The binder covers a patch of a polyketide cyclase where a helix lies beside a strand and its neighbouring loops. The helix offers a mix of charged and nonpolar side chains, and the strand offers exposed backbone.

Target sequence: MSQKLENATNLYMEGIRDGFAREAVTKYTGRRYTQHSTGVRNGIEGFVEFFEPFLERCKDRDIRIVRAVVDGQYVFVSAFQDINKGEAKWVTTDLFDTDSNDKIIEHWDVIAAYDTEPDSETDQVSGPSHPSTSEGTEDNKERVREFLCDVMVLGQSDKLYKYLEKSPVSHQASDVKSFESYIGCYDQVFKIIGQGDMVVAYSRVFEGNQEIARFDVFRLEAGLIKEIWVNQEPVPPKHEWVNGGKF

Starting design, a 67-residue minibinder: MELTREELRAFLAKHADHPIVRRIASSMVKNRPPAARPVRAFRQPDGTLVFYDPDGNRFELSENLRD

Modelled complex:
């Protein structure tokens, strides 16, 4: 297991699930901790300020790591969280940047309610937890970059099936629209990371005037996207931010 | 006058094969540190569109790509 993945995982398992917020954020972050979760101030004190009241309010905290992708200095983690025995269920997706000592220095997230169609065979957390191969990382990242550029940013809908299987397996909340509904709606893709056959993208997307922060995870086979995981949330109004914003 | 986001997207989609448009779109899809500015475009009185990509690079295109 990568030390970066261990540090990112333990920040949340020790700091949030187990309730040792100050100890964990002090141990696992570096000389800075720049925060993009808009309700949390930068730094160790911002993390503690947010999570100590959360820990008092939310005594039962079950967190399961569902998927992870490690690429150089970046770690992506998705998790299912069950808070106060079902009072709140969330899917969290987190991207961490690290320093040369594998300490976390910057964090982006999307948090969405766990929500599934009654008859669906998939939900936001179903499907493979791990890349099925370590090979092809850079080729898969380039395929996803091309797809996002040509189809999702530029709106070239006639190229969709150059990149996407006709009936890909989708893992998303029930209120998230089909992927085709977002063609041409991607405003900027900030990060693309990959590990083997899995590629993660973090993007600003617009539904009309609604600004959305979105993680996509793609699983590829022979240059085609076969499976997609989506986690997205509206970006809160700027007056609510206590840091530099979601991106 | 600055283009709305909808006008910008329509122009980029219409001219998606133009080399400058492809360079602008490529800059919108990069593994980047935190200079996360949106693409902005401004219509000039002479019919020129001026684009600024997320890195601040400036591009000019005629609104009428006739020649």
């Amino acid at each position: 297991m990568s030390q970066k993945l261990e540090n990112a995982t333990n920040l949340y398992m020790e700091g949030i699930r187990d309730g040792f917020a100050r100890e964990a954020v002090t141990k696992y972050t570096g000389r800075r901790y720049t925060q993009h979760s808009t309700g949390v101030r930068n730094g160790i004190e911002g993390f503690v300020e947010f999570f100590e009241p959360f820990l008092e309010r939310c005594k039962d905290r079950d967190i399961r790591i569902v998927r992870a992708v490690v690429d150089g200095q970046y770690v992506f983690v998705s998790a299912f969280q069950d808070i106060n025995k079902g009072e709140a269920k969330w899917v969290t997706t987190d991207l961490f940047d690290t320093d040369s000592n594998d300490k976390i220095i910057e964090h982006w997230d999307v948090i969405a309610a766990y929500d599934t169609e009654p008859d669906s065979e998939t939900d936001q957390v179903s499907g493979p937890s791990h890349p099925s191969t370590s090979e092809g990382t850079e080729d898969n990242k380039e395929r996803v970059r091309e797809f996002l550029c040509d189809v999702m940013v530029l709106g070239q809908s006639d190229k969709l099936y150059k990149y996407l299987e006709k009936s890909p397996v989708s893992h998303q909340a029930s209120d998230v629209k089909s992927f085709e509904s977002y063609i041409g709606c991607y405003d900027q893709v900030f990060k693309i990371i990959g590990q083997g056959d899995m590629v993660v993208a973090y993007s600003r997307v617009f539904e009309g005037n609604q600004e959305i922060a979105r993680f996509d995870v793609f699983r590829l086979e022979a240059g085609l996207i076969k499976e997609i995981w989506v986690n997205q949330e509206p970006v809160p109004p700027k007056h609510e931010w206590v840091n530099g914003g979601k991106f | 006058m600055e283009l709305t986001r909808e006008e910008l997207r329509a122009f980029l989609a219409k001219h998606a094969d133009h080399p400058i448009v492809r360079r602008i779109a490529s800059s919108m899809v990069k593994n980047r540190p935190p200079a996360a500015r949106p693409v902005r475009a401004f219509r000039q009185p002479d019919g020129t569109l001026v684009f600024y990509d997320p890195d601040g690079n400036r591009f000019e295109l005629s609104e009428n790509l006739r020649d």

All structures and outcomes here are computed predictions, and none has been measured in an experiment. Each step mutates the running best, initially the starting design, and is compared with it. Mutated residues always belong to the binder.

## Step 1: positions 5 and 32

Arg5, in the binder's first helix, rests against target Phe206 and hydrogen-bonds to the backbone of Gly208. Loop residue Arg32 bonds through its backbone to target Phe190 and Lys191. What does Arg5→His/Arg32→Glu do?

Result: The variant ranks worse and is dropped. It has no reliable predicted placement. Shorter reach at 5 or reversed charge at 32 could be responsible.

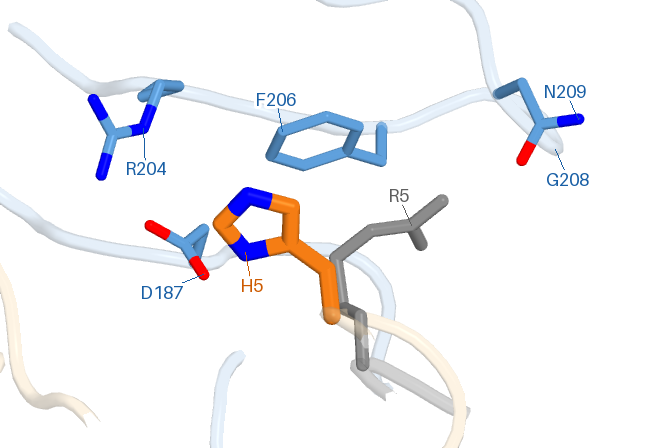
Arg5→His near target Asp187, Phe206 and Gly208, with the old side chain gray, the new one orange and target residues blue. These views use one predicted model apiece and draw its polar contacts as dashes; the text follows the consensus of the predictions, so the two can differ.

## Step 2: positions 32 and 38

Arg32 holds the target strand by its backbone, while loop residue Pro38 only grazes target Asp187, Gln188 and Arg204. How does Arg32→His/Pro38→Thr compare?

Result: It ranks better and becomes the running best. His32 keeps the backbone bonds and adds a hydrogen bond to target Gln188, while Thr38 stays peripheral. Binder Arg22 and Ser26 gain hydrogen bonds to target Gln156 and Arg145, respectively. Histidine is the likelier contributor, though this pair cannot establish that.

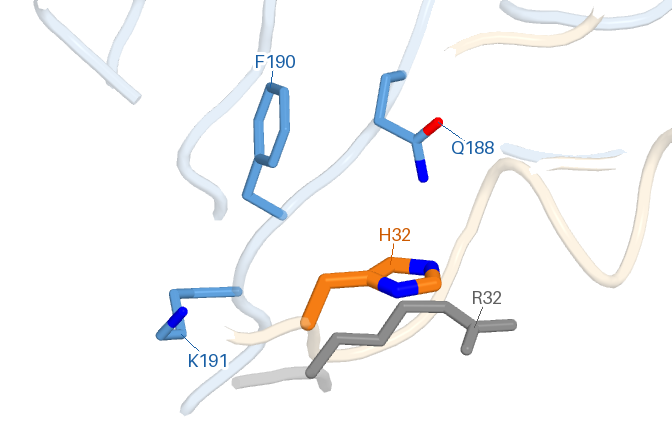
Arg32→His with target Gln188, Phe190 and Lys191.

## Step 3: position 26

Ser26, in the binder's second helix, hydrogen-bonds to target Arg145. What follows from Ser26→Arg?

Result: The ranking is essentially unchanged, and serine stays. Arg26 gives up the hydrogen bond and lies against target Cys149, apparently an even trade.

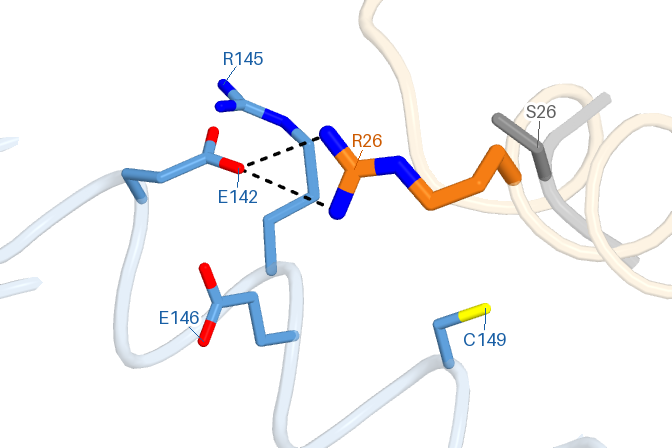
Ser26→Arg with target Glu142, Arg145, Glu146 and Cys149.

## Step 4: position 29

Val29, just past the second helix, nestles among target Arg145, Leu148, Cys149, Val153 and Val189, with a backbone hydrogen bond to Arg145. What is the effect of Val29→Pro?

Result: This is predicted to destabilize the complex greatly and is discarded. No dependable binding position emerges. Proline probably fits the hollow poorly and constrains the backbone where neighbouring residues pair with the target strand.

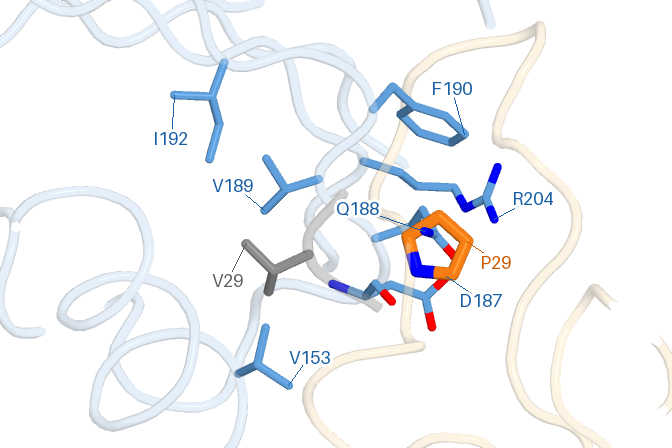
Val29→Pro, overlaid on the earlier design's pose, with target Val153, Val189 and Phe190.

## Step 5: positions 28 and 31

Met28, ending the second helix, contacts target Val153 and pairs backbones with Val189. Loop residue Asn31 lies against target Lys191 and hydrogen-bonds to the backbone of Ile192. How does Met28→Phe/Asn31→Arg fare?

Result: The pair ranks far worse and is dropped, with its placement left uncertain. A rigid ring may crowd position 28, or arginine may be repelled by target Lys191.

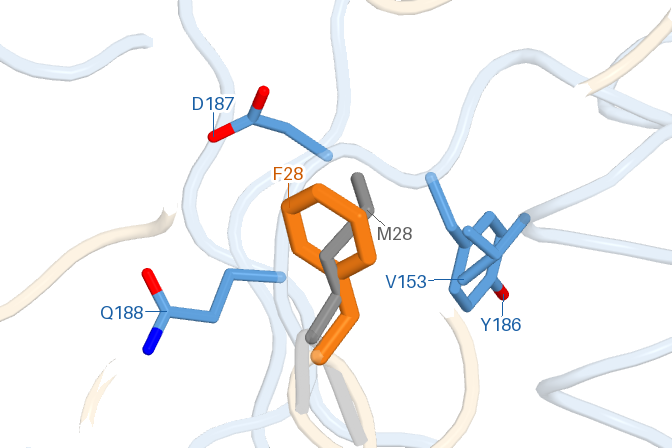
Met28→Phe with target Val153, Tyr186, Asp187 and Gln188.

## Step 6: position 38

Thr38 brushes target Asp187, Gln188 and Arg204. What happens with the reversal Thr38→Pro?

Result: It is expected to help and is carried forward. Pro38 hardly meets the target, but His32 now also rests on target Phe190. Proline may steady the binder's loop. The running best now differs from the start only by His32, which credits the gain in step 2 to histidine.

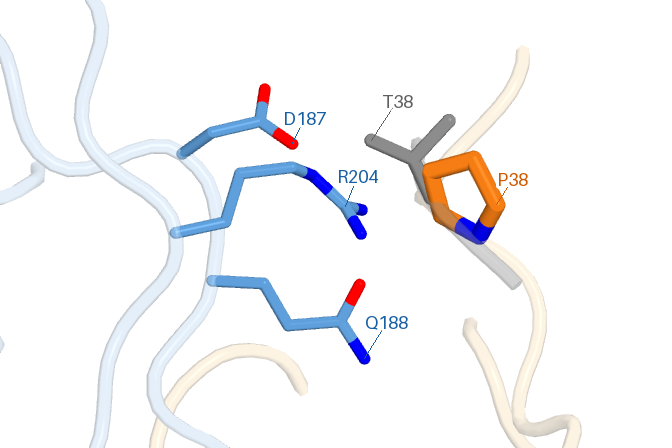
Thr38→Pro with target Asp187, Gln188 and Arg204.

## Step 7: positions 9, 28, 30 and 31

Arg9, in the first helix, skims target Gly184 through Asp187. Met28 contacts target Val153, and both it and Lys30 pair backbones with Val189. Asn31 meets target Lys191 and Ile192. What comes of Arg9→His/Met28→Lys/Lys30→Ile/Asn31→Trp?

Result: The design ranks much worse and is set aside. Its position on the target is unresolved. A charge beside nonpolar Val153 and the loss of asparagine's hydrogen bond are plausible costs, but no mutation can be singled out.

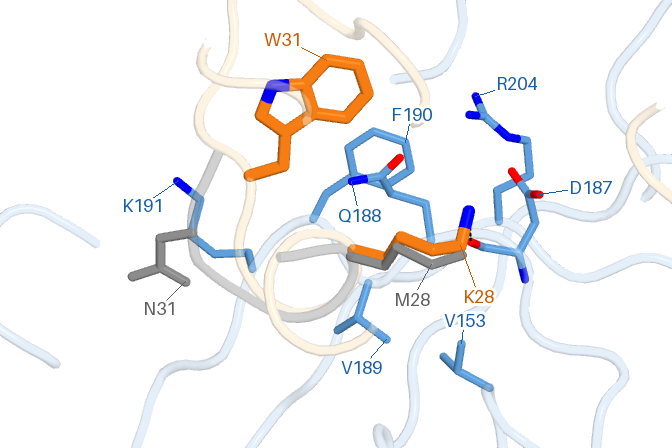
Met28→Lys/Asn31→Trp with target Val153, Val189, Phe190 and Lys191.

## Step 8: position 17

Asp17, in the loop between the binder's helices, hydrogen-bonds to target Gln156. What does Asp17→Gln change?

Result: The mutation is expected to hurt, so aspartate stays. Gln17 only grazes target Gln156 and Lys159. The longer, neutral side chain loses the hydrogen bond and perhaps some attraction to the lysine.

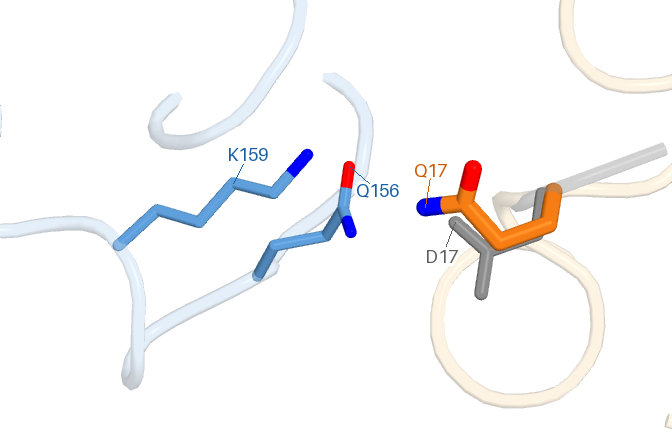
Asp17→Gln with target Gln156 and Lys159.

## Step 9: positions 5 and 29

Arg5 meets target Phe206 and Gly208, and Val29 sits among target Arg145, Leu148, Cys149 and Val189. How does Arg5→Phe/Val29→Tyr rank?

Result: It ranks far worse and is not kept. The model finds no convincing arrangement. Tyrosine may overfill the hollow, and phenylalanine cannot make arginine's hydrogen bond, so either could be at fault.

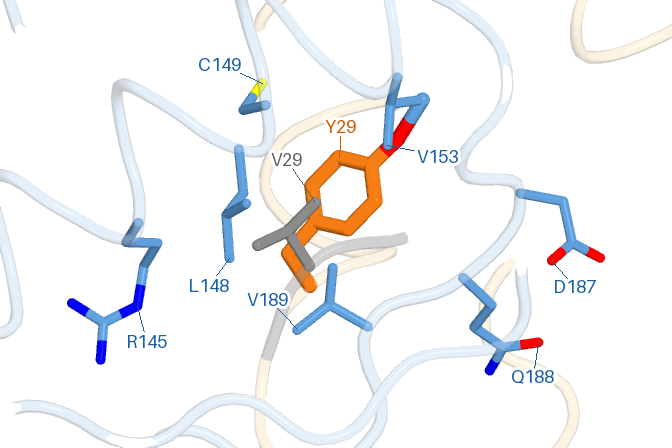
Val29→Tyr with target Arg145, Leu148, Cys149 and Val189.

## Step 10: positions 29 and 30

Val29 occupies that same hollow, and Lys30 pairs backbones with target Val189. What does Val29→Ile/Lys30→Gln do?

Result: A large destabilization of the complex is predicted, and both mutations are dropped. Ile29 keeps valine's contacts and reaches target Val153, while Gln30 keeps the backbone pairing. However, binder His32 loses its backbone bond and packing with target Phe190, and Arg22 loses its bond to Gln156. New contacts from binder Arg9 and Met28 evidently do not compensate. Extra bulk at 29 may shift the loop, though Gln30 could also matter.

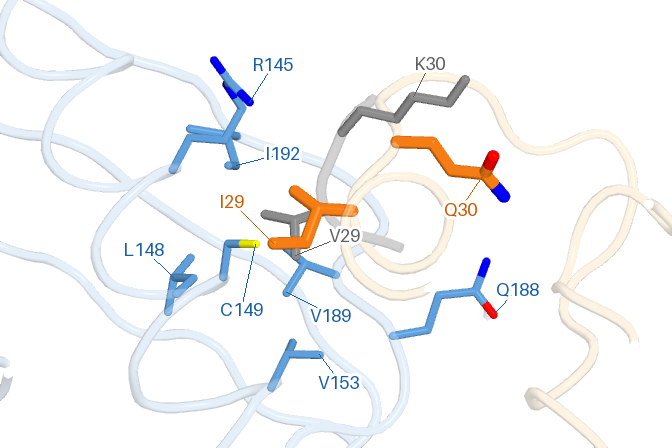
Val29→Ile/Lys30→Gln with target Leu148, Cys149, Val153 and Val189.

## Step 11: position 38

Pro38 lightly touches target Gln188 and Arg204. How does Pro38→Gln compare?

Result: Glutamine ranks worse, and proline remains. Gln38 makes fuller contact with target Arg204, so contacts do not explain the loss. As with threonine, a more flexible loop may be the cost.

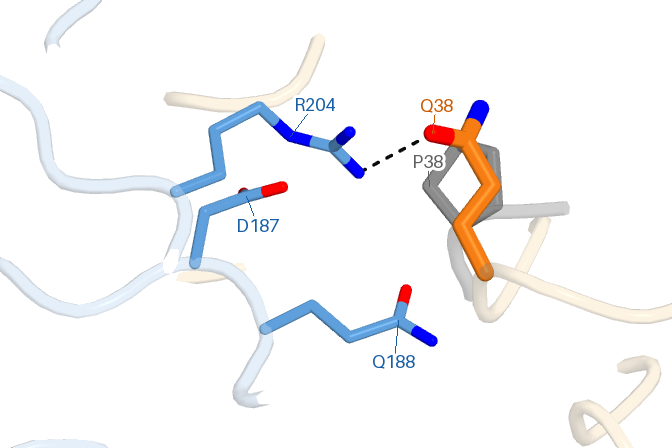
Pro38→Gln with target Asp187, Gln188 and Arg204.

## Step 12: positions 22 and 35

Arg22, in the second helix, forms a salt bridge with target Asp150 and a hydrogen bond to Gln156, but lies near the like charge of Lys159. Loop residue Ala35 has no lasting target contact. What follows from Arg22→Tyr/Ala35→Gly?

Result: The pair is predicted to stabilize the complex and becomes the running best. Tyr22 lies across target Cys149, Asp150 and Leu154 and hydrogen-bonds to Asp150, while Gly35 stays clear. Binder Arg5 trades its bond to target Gly208 for a salt bridge with Asp187, Arg9 gains packing on Cys185 and Phe206, and Ser26 loses its bond to Arg145. The gain could reflect tyrosine's packing, relief of repulsion or glycine's backbone freedom.

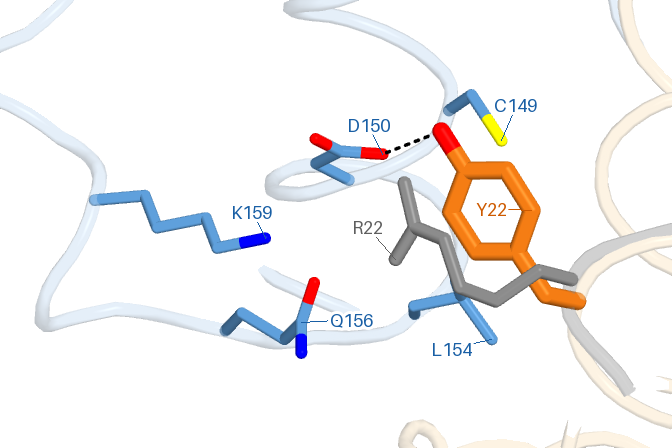
Arg22→Tyr with target Cys149, Asp150, Leu154 and Lys159.

## Step 13: position 32

His32 rests on target Gln188 and Phe190, hydrogen-bonds to Gln188 and the backbone of Val189, and makes backbone bonds to Phe190 and Lys191. What is the effect of His32→Arg?

Result: It is expected to hurt badly, so histidine stays. Arg32 retains only the bonds to Phe190 and Lys191, and binder Arg9 loses a salt bridge with target Asp187. A compact ring that both packs and hydrogen-bonds seems to suit this strand better than a long, flexible chain.

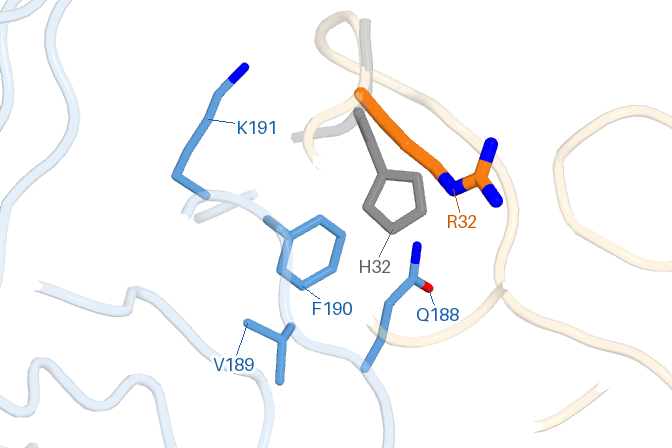
His32→Arg with target Gln188, Val189, Phe190 and Lys191.

## Step 14: position 5

Arg5 now forms a salt bridge with target Asp187 and leans on Phe206, close to the positive Arg204. How does Arg5→Phe fare alone?

Result: It ranks far worse and is discarded. Phe5 contacts target Cys185, Tyr186, Asp187 and Phe206 but cannot form the salt bridge. Binder Arg9 loses its hold on Cys185, Asp187 and Phe206, despite gains at binder Pro38 and Val39. The ring probably displaces Arg9 while sacrificing a polar contact.

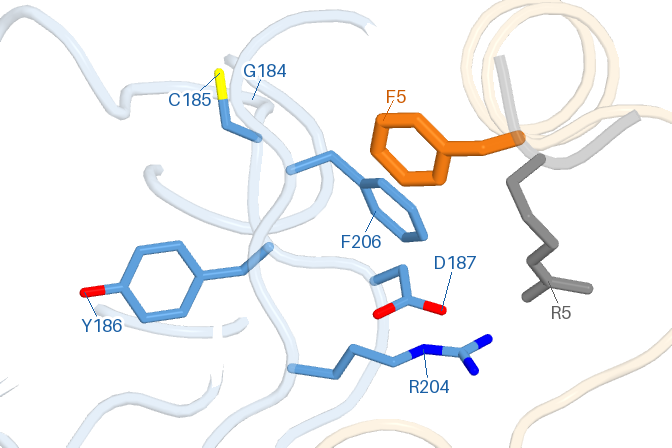
Arg5→Phe with target Cys185, Tyr186, Asp187 and Phe206.

## Step 15: position 5

Arg5 still contacts target Asp187 and Phe206. What about Arg5→Tyr, a ring with a hydroxyl?

Result: This too is predicted to destabilize the complex severely, and arginine stays. Tyr5 lies against Asp187 and Phe206 with no hydrogen bond. Binder Arg9 loses the same contacts and turns to target Val153 and Gly184. A hydroxyl apparently cannot replace arginine's charged, far-reaching tip.

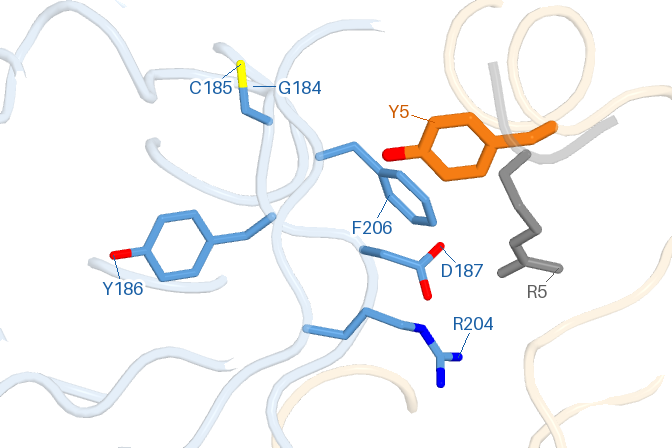
Arg5→Tyr with target Gly184, Asp187, Arg204 and Phe206.

## Step 16: positions 22, 26, 37 and 59

Tyr22 covers target Cys149, Asp150 and Leu154. Ser26 now only brushes target Arg145 and Cys149, and loop residue Arg37 skims Gln188. Phe59, in the binder's third strand, has no persistent target contact. What does Tyr22→Arg/Ser26→Arg/Arg37→Pro/Phe59→Tyr do?

Result: The combination ranks better and is kept. Arg22 regains its bonds to target Asp150 and Gln156. Arg26 forms a salt bridge with target Glu142, lies along Arg145 and Cys149, and bonds through its backbone to Arg145, despite their like charges. Pro37 stays peripheral and Tyr59 stays clear. Binder Arg9 bonds to the backbones of target Val153 and Tyr186, while Arg5 loses its salt bridge. The bridge to Glu142 and a stiffer loop may contribute, but neither is isolated, and Arg26 alone made little difference in step 3.

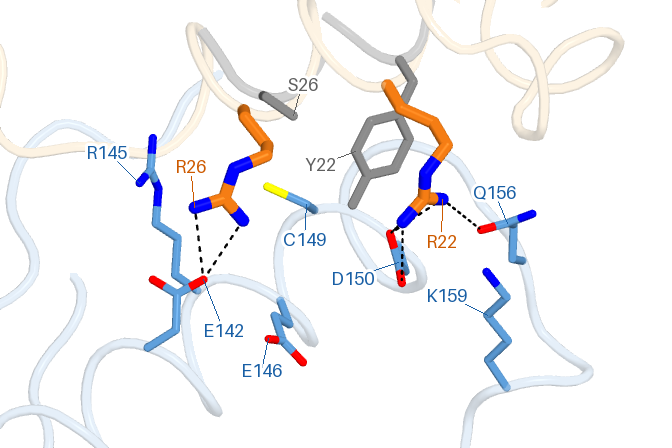
Tyr22→Arg/Ser26→Arg with target Glu142, Arg145, Asp150 and Gln156.

## What the target wants

The overall best comes from step 16. It carries Ser26→Arg/Arg32→His/Ala35→Gly/Arg37→Pro/Phe59→Tyr, ranks far better than the start, and has a confidently predicted interface.

Final design: MELTREELRAFLAKHADHPIVRRIARSMVKNHPPGAPPVRAFRQPDGTLVFYDPDGNRYELSENLRD

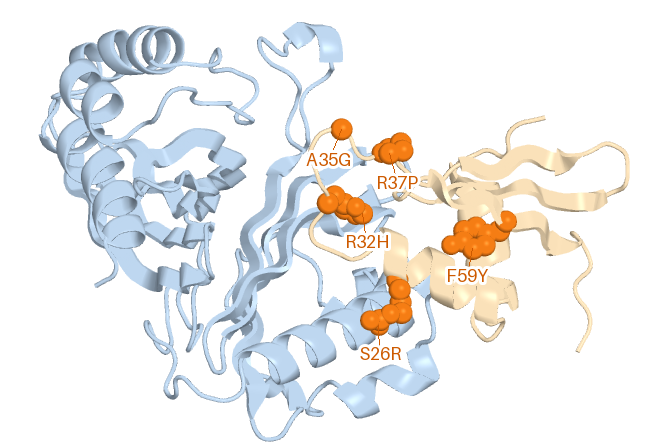
The whole final complex, with the target pale blue, the binder pale orange and side chains that differ from the start as orange spheres.

The predictions favor a binder whose residues 28 to 32 run along target Gln188 to Ile192, held by backbone hydrogen bonds. Histidine at 32 has the clearest support, adding both packing and polar contacts. Valine suits position 29, in the hollow by target Leu148, Cys149 and Val189. Met28, Lys30 and Asn31 are worth retaining, though they were only changed in combinations.

Around this core, the predictions favor arginine at 5 beside target Phe206, aspartate at 17 for target Gln156, and proline at 38. Binder Arg9 bonds to target backbone, and Ala16 and Ala25 cover target Leu154. At 22, both arginine and tyrosine engage target Asp150 in improved designs, and arginine at 26 can reach target Glu142.

The predictions argue against aromatic rings at 5, proline at 29 and probably larger side chains there. Extra contact at the edge of the interface is not expected to pay when it costs a polar bond or disturbs the strand pairing.